Target, a serine/threonine protein phosphatase from Arthrobacter: MVTPLPAQNTFDHLRSSDGEHVGYINLTQDGRFVPFDLLHRQRAEPMDLDEAENLLDELGLRMFTEDWWLIRDGQQEKVLICEIRRDSISVARAMPGTIAKSVDLTETIDLPLPTDRLVQTGQSA

Starting minibinder: SPLEEKYELRLYPNFVILIDKIRKLMFVIESKKEFYSVLKENGYSKKEILELAKMKGGLNHPIFQ

Folding the sequences together gives this model.
Amino acid sequence: MVTPLPAQNTFDHLRSSDGEHVGYINLTQDGRFVPFDLLHRQRAEPMDLDEAENLLDELGLRMFTEDWWLIRDGQQEKVLICEIRRDSISVARAMPGTIAKSVDLTETIDLPLPTDRLVQTGQSA
Amino acid sequence: SPLEEKYELRLYPNFVILIDKIRKLMFVIESKKEFYSVLKENGYSKKEILELAKMKGGLNHPIFQ
Repeated sequence: MVTPLPAQNTFDHLRSSDGEHVGYINLTQDGRFVPFDLLHRQRAEPMDLDEAENLLDELGLRMFTEDWWLIRDGQQEKVLICEIRRDSISVARAMPGTIAKSVDLTETIDLPLPTDRLVQTGQSA
Repeated sequence: SPLEEKYELRLYPNFVILIDKIRKLMFVIESKKEFYSVLKENGYSKKEILELAKMKGGLNHPIFQ
């Protein structure tokens, strides 16, 4: 279901404006570039390098502000991303309330990347 | 500082993350309005909210413009 980052010819992409690690770019055998976000998800079909870089720069770290659901025991539970590491991600349950932008850090859950247990509703454009 | 012993503020171009180290809460905040409403809903006083907004020069951050 989930596709891992290609093991070869995949390199970190740092946003030039601030040096932030915002994803990965894979160089294909036919000389094109595939952008992957920090969750190891492919974000576009193969393209030119500058296009892949610009796409990742625009995506940035917005996954922190987006809605996510953790699939657990056949149920979906609203979570927020707490931290993204190279090969794992930490999430925590969204606190009950009118604004689901807060979490209790005492019960974080770590997942390896890539993961099919973390899903979105209404993927951002 | 005493404020940084209790809180951590992570500044990103279009949002901030506030961590309350004592209550072990994390907030993801994308606007000035959200900052005040989320913290008020979670029991922070107006004074506390204003002090947190000033951390790390936060008032100059785009979300507070």

All structures and binding outcomes here are computed predictions, with no affinity measurements behind them.

## Mutant 1

Could you tell me whether Phe27Asn/Glu30Trp/Glu41Tyr improves the binder's predicted affinity?

Result: No, predicted affinity drops sharply, and the starting sequence remains the working design. Originally, binder Phe27 on strand 3 rests against target Ser102, loop residue Glu30 touches target Thr65 and pairs with Lys101, and Glu41 on helix 2 hydrogen-bonds to target Thr98. The mutant cannot be placed reliably, so the responsible substitution is unclear.

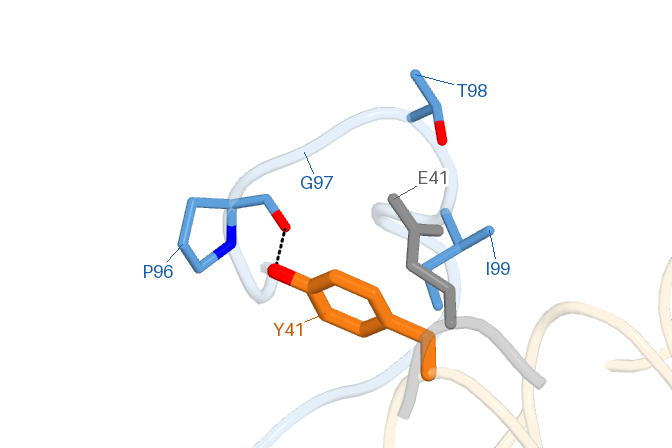
Glu41Tyr near target Thr98 and Ile99, with the old side chain gray, the new one orange and target residues blue. Each close-up shows one of several predicted models, with close polar atoms joined by dashes; only those that persist from model to model count as bonds in the text.

## Mutant 2

What is your best estimate: does Lys24Asn/Val28Thr/Glu41Gln strengthen, weaken or preserve binding?

Result: Weakens, by this estimate. On strand 3, Asn24 and Thr28 keep the backbone hydrogen bonds to target Leu105 and Lys101. Gln41 gives up hydrogen bonds to target Thr98 and leans on Ile99 instead. That loss may matter, as may placing a polar hydroxyl where valine offered a methyl group.

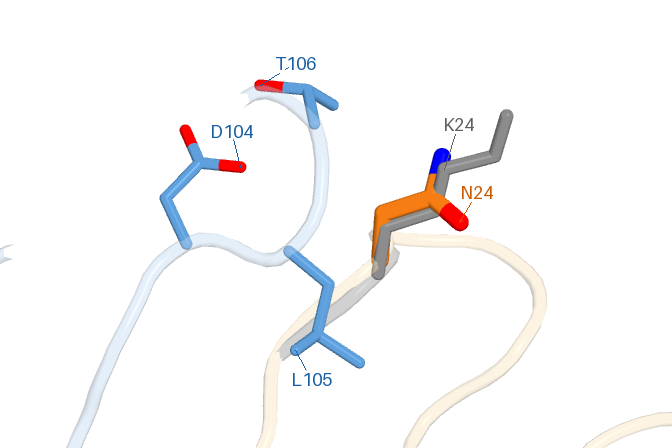
Lys24Asn beside target Asp104, Leu105 and Thr106.

## Mutant 3

Is Met26Gln/Val28Gln/Glu41Met likely to hurt the modelled interaction?

Result: Yes, it likely hurts it badly. Binder Met26 lies against target Cys82, Val103 and Leu105, Val28 meets target Thr65, and Glu41 bonds to target Thr98. No dependable complex emerges for the mutant. Polar glutamines plausibly suit these nonpolar strand positions poorly, since burying an amide without partners is costly.

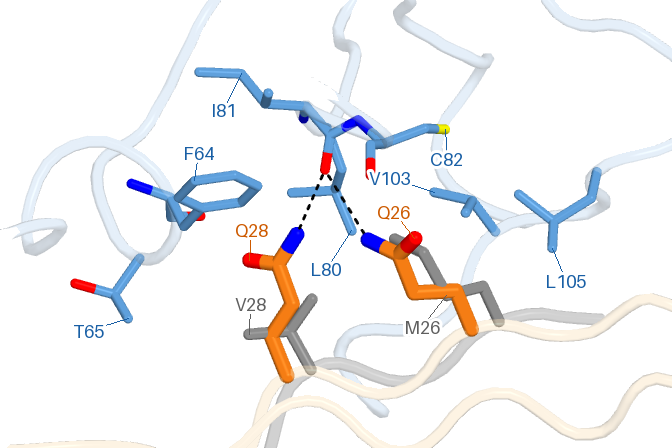
Met26Gln/Val28Gln with target Phe64, Thr65, Cys82, Val103 and Leu105.

## Mutant 4

Does Phe15Leu/Ile17Phe improve predicted affinity?

Result: No, predicted affinity falls steeply. On strand 2, binder Phe15 covers the target helix at Leu61, Phe64 and Thr65, while Ile17 also meets Phe64. The mutant's position on the target is uncertain. Both replacements are hydrophobic, which suggests that this patch needs the right shape as well as the right chemistry.

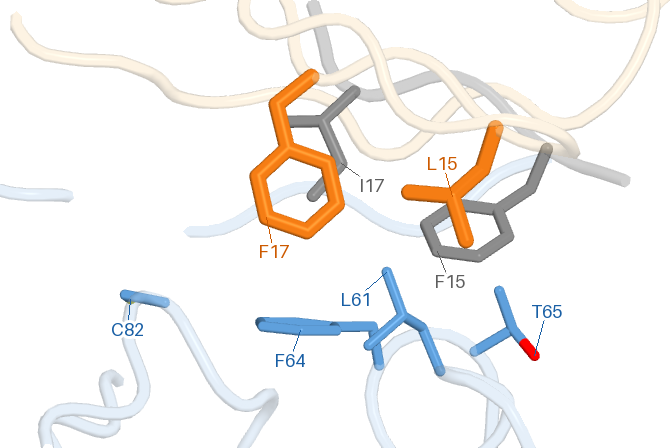
Phe15Leu/Ile17Phe near target Leu61, Phe64, Thr65 and Cys82.

## Mutant 5

Would you expect Lys24His/Leu25Lys/Ser37Glu to strengthen, weaken or preserve binding?

Result: Strengthens, by this estimate, and the mutant becomes the working design. His24 keeps lysine's contacts with target Leu105 and Thr106. Lys25 loses leucine's contact with target Met95 and only grazes Val103 and Leu105. On helix 2, Glu37 reaches target Ile99, which serine merely brushed, and binder Glu34 settles against target Ile99 and Ala100. Better coverage of this target loop may explain the gain.

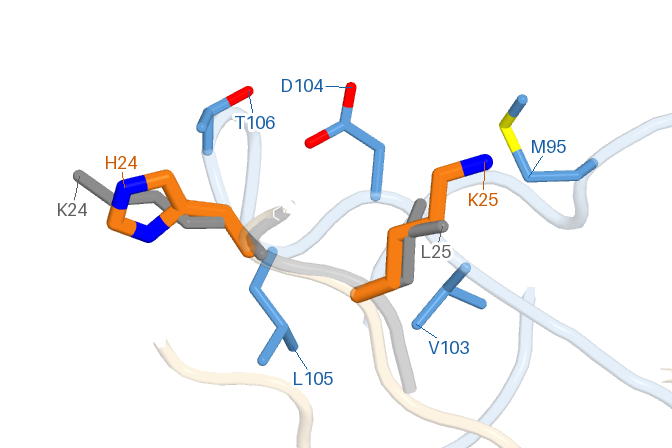
Lys24His/Leu25Lys near target Met95, Val103, Leu105 and Thr106.

## Mutant 6

Could you let me know whether Met26Trp/Glu34Phe is predicted to hurt the interaction?

Result: Yes, the predicted harm is large, and no convincing binding arrangement remains. Flexible Met26 fits among target Cys82, Val103 and Leu105, where a rigid indole may lack room. Phe34 also puts a ring where glutamate lay against target Ile99 and Ala100, so either substitution could be responsible.

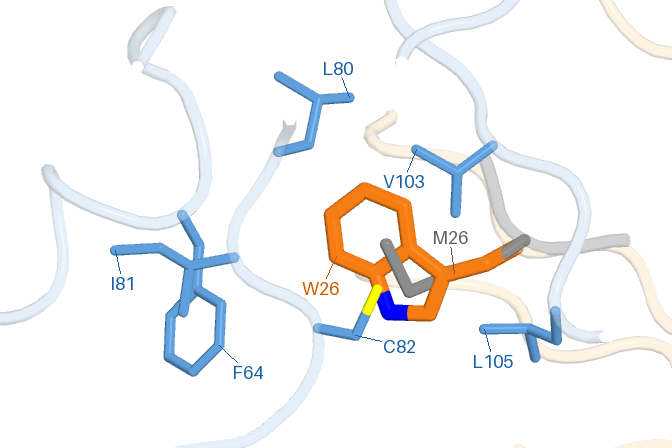
Met26Trp among target Phe64, Cys82, Val103 and Leu105.

## Mutant 7

Is affinity predicted to improve with His24Trp/Val28Trp/Glu34Leu?

Result: No, computed affinity drops greatly. In the working design, binder His24 and Val28 make backbone bonds to target Leu105 and Lys101, and Glu34 sits on the target's Ile99 loop. The mutant yields no trustworthy complex. Tryptophan in place of compact Val28 could push the paired backbones apart, though its effect is not isolated.

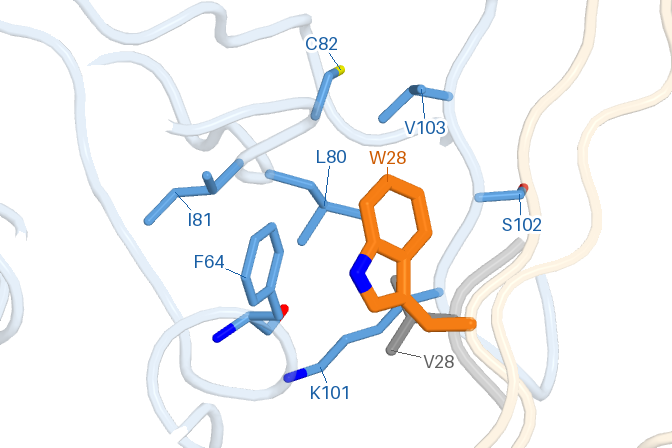
Val28Trp near target Phe64, Cys82, Lys101 and Val103.

## Mutant 8

By your estimate, does Glu30Gln/Asn42Tyr strengthen, weaken or preserve binding?

Result: Strengthens, by this estimate, and both substitutions are carried forward. Neutral Gln30 stays against target Thr65 but loses the salt bridge to Lys101. On helix 2, Asn42 had no lasting target contact, whereas the longer Tyr42 hydrogen-bonds to target Ser102. Binder Lys25 gains a salt bridge to target Asp104, and Glu41 loses a hydrogen bond to target Thr98. The gains may outweigh the losses, but neither substitution can be credited alone.

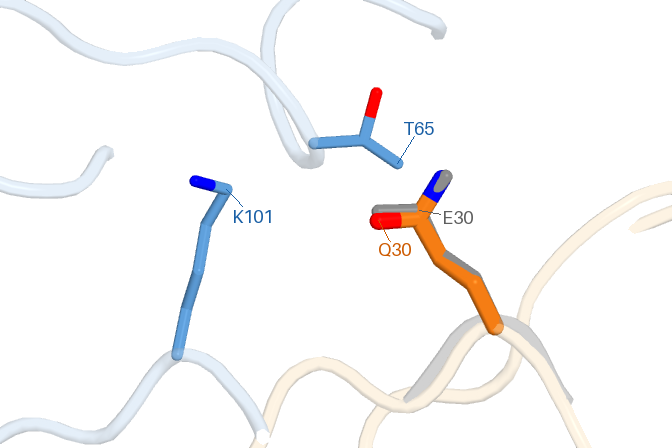
Glu30Gln beside target Thr65 and Lys101.

## Mutant 9

Is Phe15Leu/Ile19Met likely to hurt the computed interaction?

Result: Yes, it likely hurts it severely. Leu15 still reaches target Thr65 but loses Leu61 and Phe64. Met19, also on strand 2, contacts target Leu105 more fully than isoleucine did, and binder Tyr12 picks up target Glu20. These additions apparently cannot replace the broad aromatic face of Phe15.

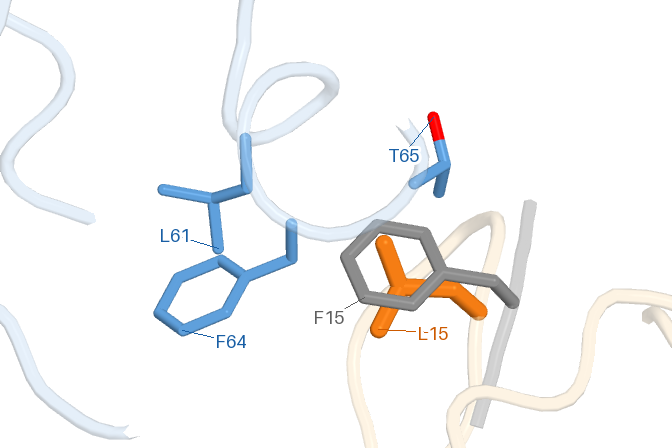
Phe15Leu facing target Leu61, Phe64 and Thr65.

## Mutant 10

Could you tell me whether Arg10Met/Phe15Ile/Tyr42Trp raises predicted affinity?

Result: No, predicted affinity drops heavily, and the binder's placement becomes unreliable. Methionine's side chain cannot donate a hydrogen bond like that from Arg10, on strand 1, to the backbone of target Cys82. Trp42 lacks the hydroxyl of the tyrosine that bonded to target Ser102, and Ile15 again removes the ring from the target helix. Each could contribute.

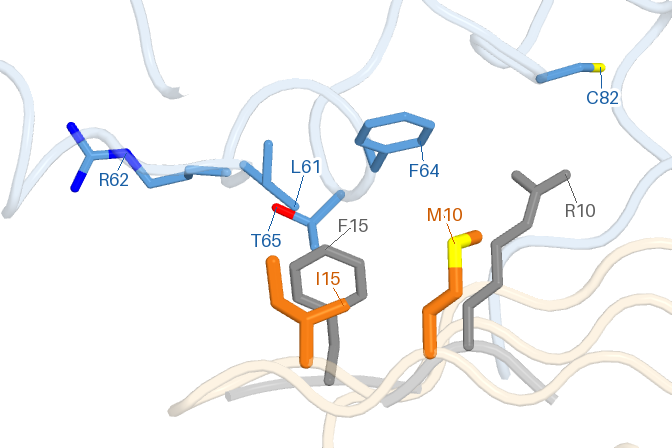
Arg10Met/Phe15Ile near target Leu61, Phe64, Thr65 and Cys82.

## Mutant 11

Would you estimate that His24Lys strengthens, weakens or preserves binding?

Result: Preserves it, by this estimate, so His24 stays. Lysine keeps the backbone bond to target Leu105 and the contact with Thr106, adding some packing against Leu105. Either side chain can support a main-chain bond. This suggests that mutant 5 owed its gain mostly to its other substitutions.

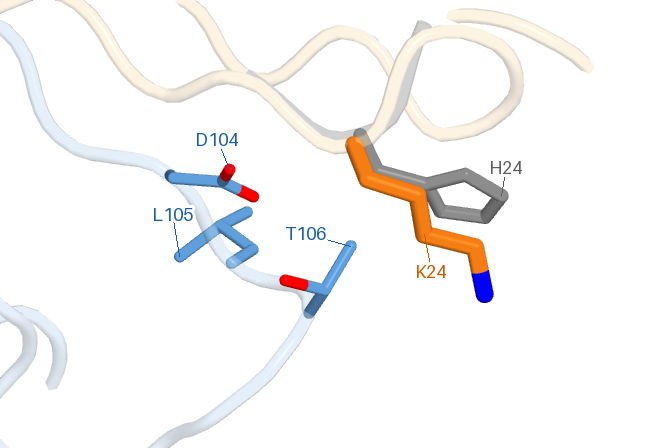
His24Lys alongside target Asp104, Leu105 and Thr106.

## Mutant 12

Could you let me know whether Tyr36Glu is likely to hurt the modelled interaction?

Result: No, it should actually help, and it joins the working design. Neither residue at this helix 2 position touches the target consistently. Binder Lys25, Val38 and Tyr42 even lose their respective contacts with target Asp104, Ala100 and Ser102. The contacts do not explain the gain; an effect on the binder's own helix or overall charge is conceivable.

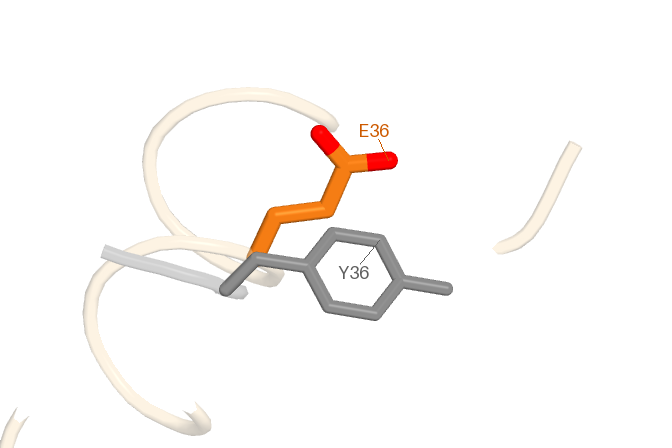
Tyr36Glu, with no target residue close enough to be drawn.

## Mutant 13

With Glu36 in place, does His24Lys improve predicted affinity?

Result: No, predicted affinity is steady, and the working design is unchanged. Lysine again matches histidine's backbone bond to target Leu105 and contact with Thr106, so its positive charge seems to bring little here.

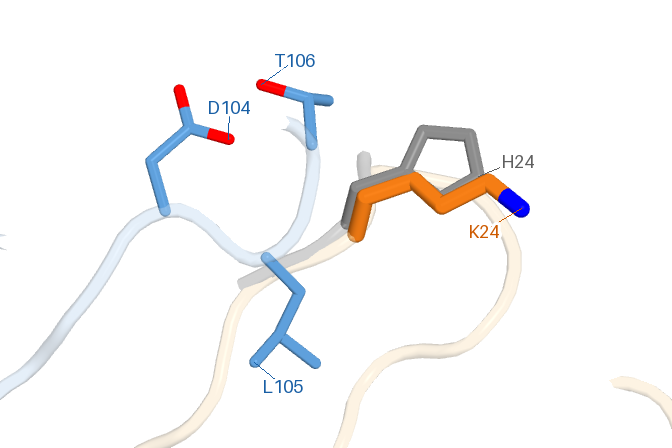
His24Lys next to target Asp104, Leu105 and Thr106.

## Mutant 14

What is your estimate for Pro13Val/Met26Gln/Glu34Pro: stronger, weaker or preserved binding?

Result: Much weaker, by this estimate, with no credible complex to inspect. Binder Pro13, in a loop, only skims target Arg15 and Asp18. Gln26 again brings an amide to the nonpolar patch around target Val103, while proline could distort helix 2 where Glu34 meets target Ile99 and Ala100.

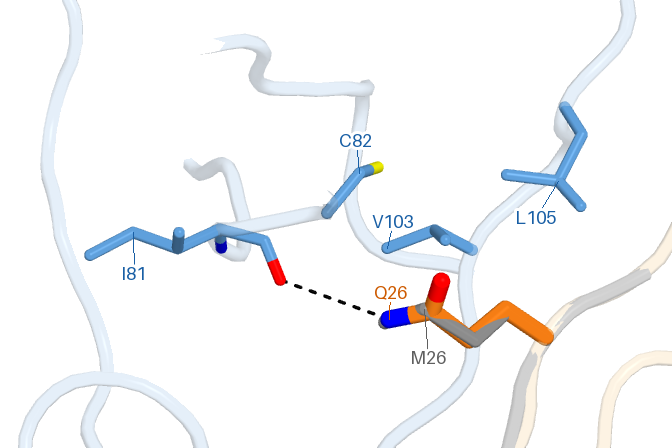
Met26Gln near target Ile81, Cys82, Val103 and Leu105.

## Mutant 15

Is Glu37Lys expected to hurt the interaction?

Result: No, the predicted interaction stays about the same, and Glu37 is retained. Both residues lie against target Ile99 despite their opposite charges. The contact probably depends on the methylene groups they share, which give more reach than the original serine.

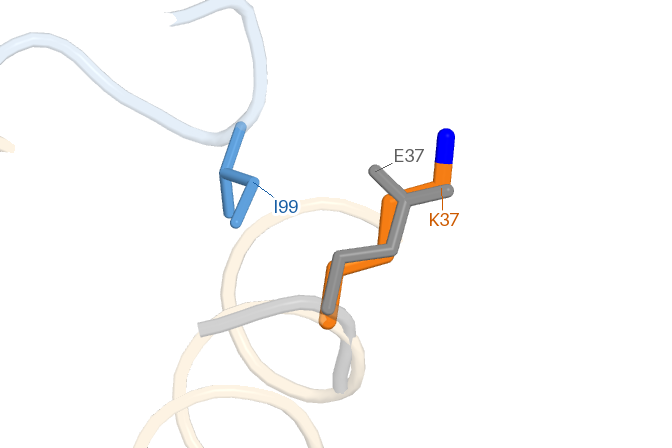
Glu37Lys against target Ile99.

## Mutant 16

Could you tell me whether Phe15Gly/His24Ile/Gln30Lys improves computed affinity?

Result: No, computed affinity drops by a wide margin. Gly15 loses target Leu61 and Phe64 and scarcely reaches Thr65, although binder Tyr12 and Asn14 make new contacts with that helix. Ile24 preserves the backbone bond to target Leu105. Lys30 hydrogen-bonds to the backbone of target Thr65 but brings positive charge close to Lys101. The missing ring and the repulsion are both plausible causes.

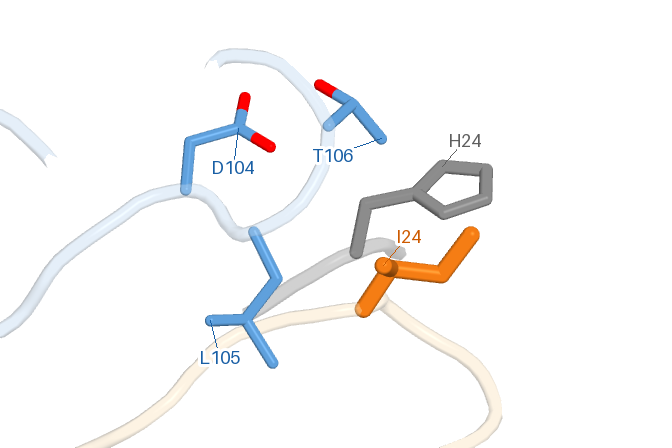
His24Ile beside target Asp104, Leu105 and Thr106.

## Mutant 17

Would you expect His24Lys/Glu37Lys to strengthen, weaken or preserve binding?

Result: Preserves it, by this estimate, so neither substitution is kept. Lys24 holds the contacts with target Leu105 and Thr106, Lys37 stays on target Ile99, and binder Glu41 now touches Ile99 too. These positions appear to tolerate lysine together as they do separately.

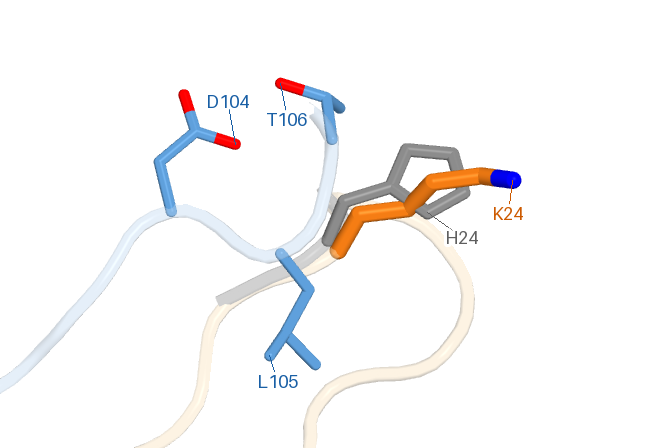
His24Lys with target Asp104, Leu105 and Thr106.

## What the predictions favor

The best design overall is mutant 12, carrying Lys24His/Leu25Lys/Glu30Gln/Tyr36Glu/Ser37Glu/Asn42Tyr. It is predicted to bind far better than the start, with a confidently modelled interface.

Its sequence: SPLEEKYELRLYPNFVILIDKIRHKMFVIQSKKEFEEVLKEYGYSKKEILELAKMKGGLNHPIFQ

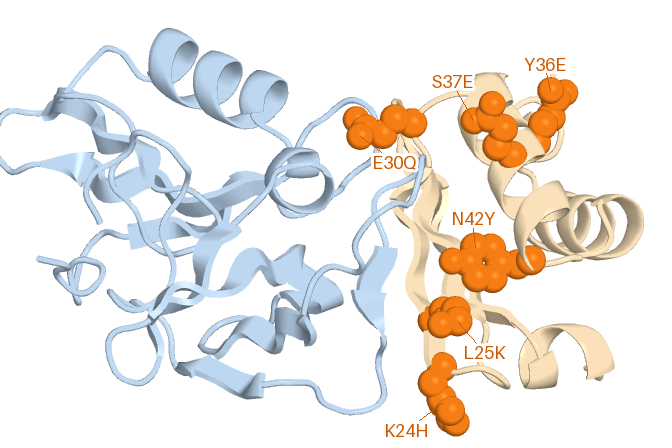
The final complex, with the target pale blue, the binder pale orange and side chains that differ from the start as orange spheres.

The predictions favor a binder strand whose positions 24, 26 and 28 make backbone bonds to target Leu105, Val103 and Lys101. Position 24 accepts histidine or lysine, while flexible, nonpolar Met26 and compact Val28 appear to suit their sites. Binder Phe27 adds contact with target Ser102, and Arg10 bonds to the backbone of target Cys82. The target helix bearing Leu61, Phe64 and Thr65 favors aromatic Phe15, flanked by binder Tyr12 and Ile17.

Around this core, the predictions favor Glu34 and a long side chain of either charge at 37 against the target's Ile99 loop. Neutral Gln30 serves beside target Thr65, and glutamate is preferred to tyrosine at 36, away from the interface.

They argue against smaller residues at 15, polar or very bulky ones at 26 and 28, and possibly positive charge at 30 near target Lys101. These cautions are inferences, since each such substitution was tried only in combination with others.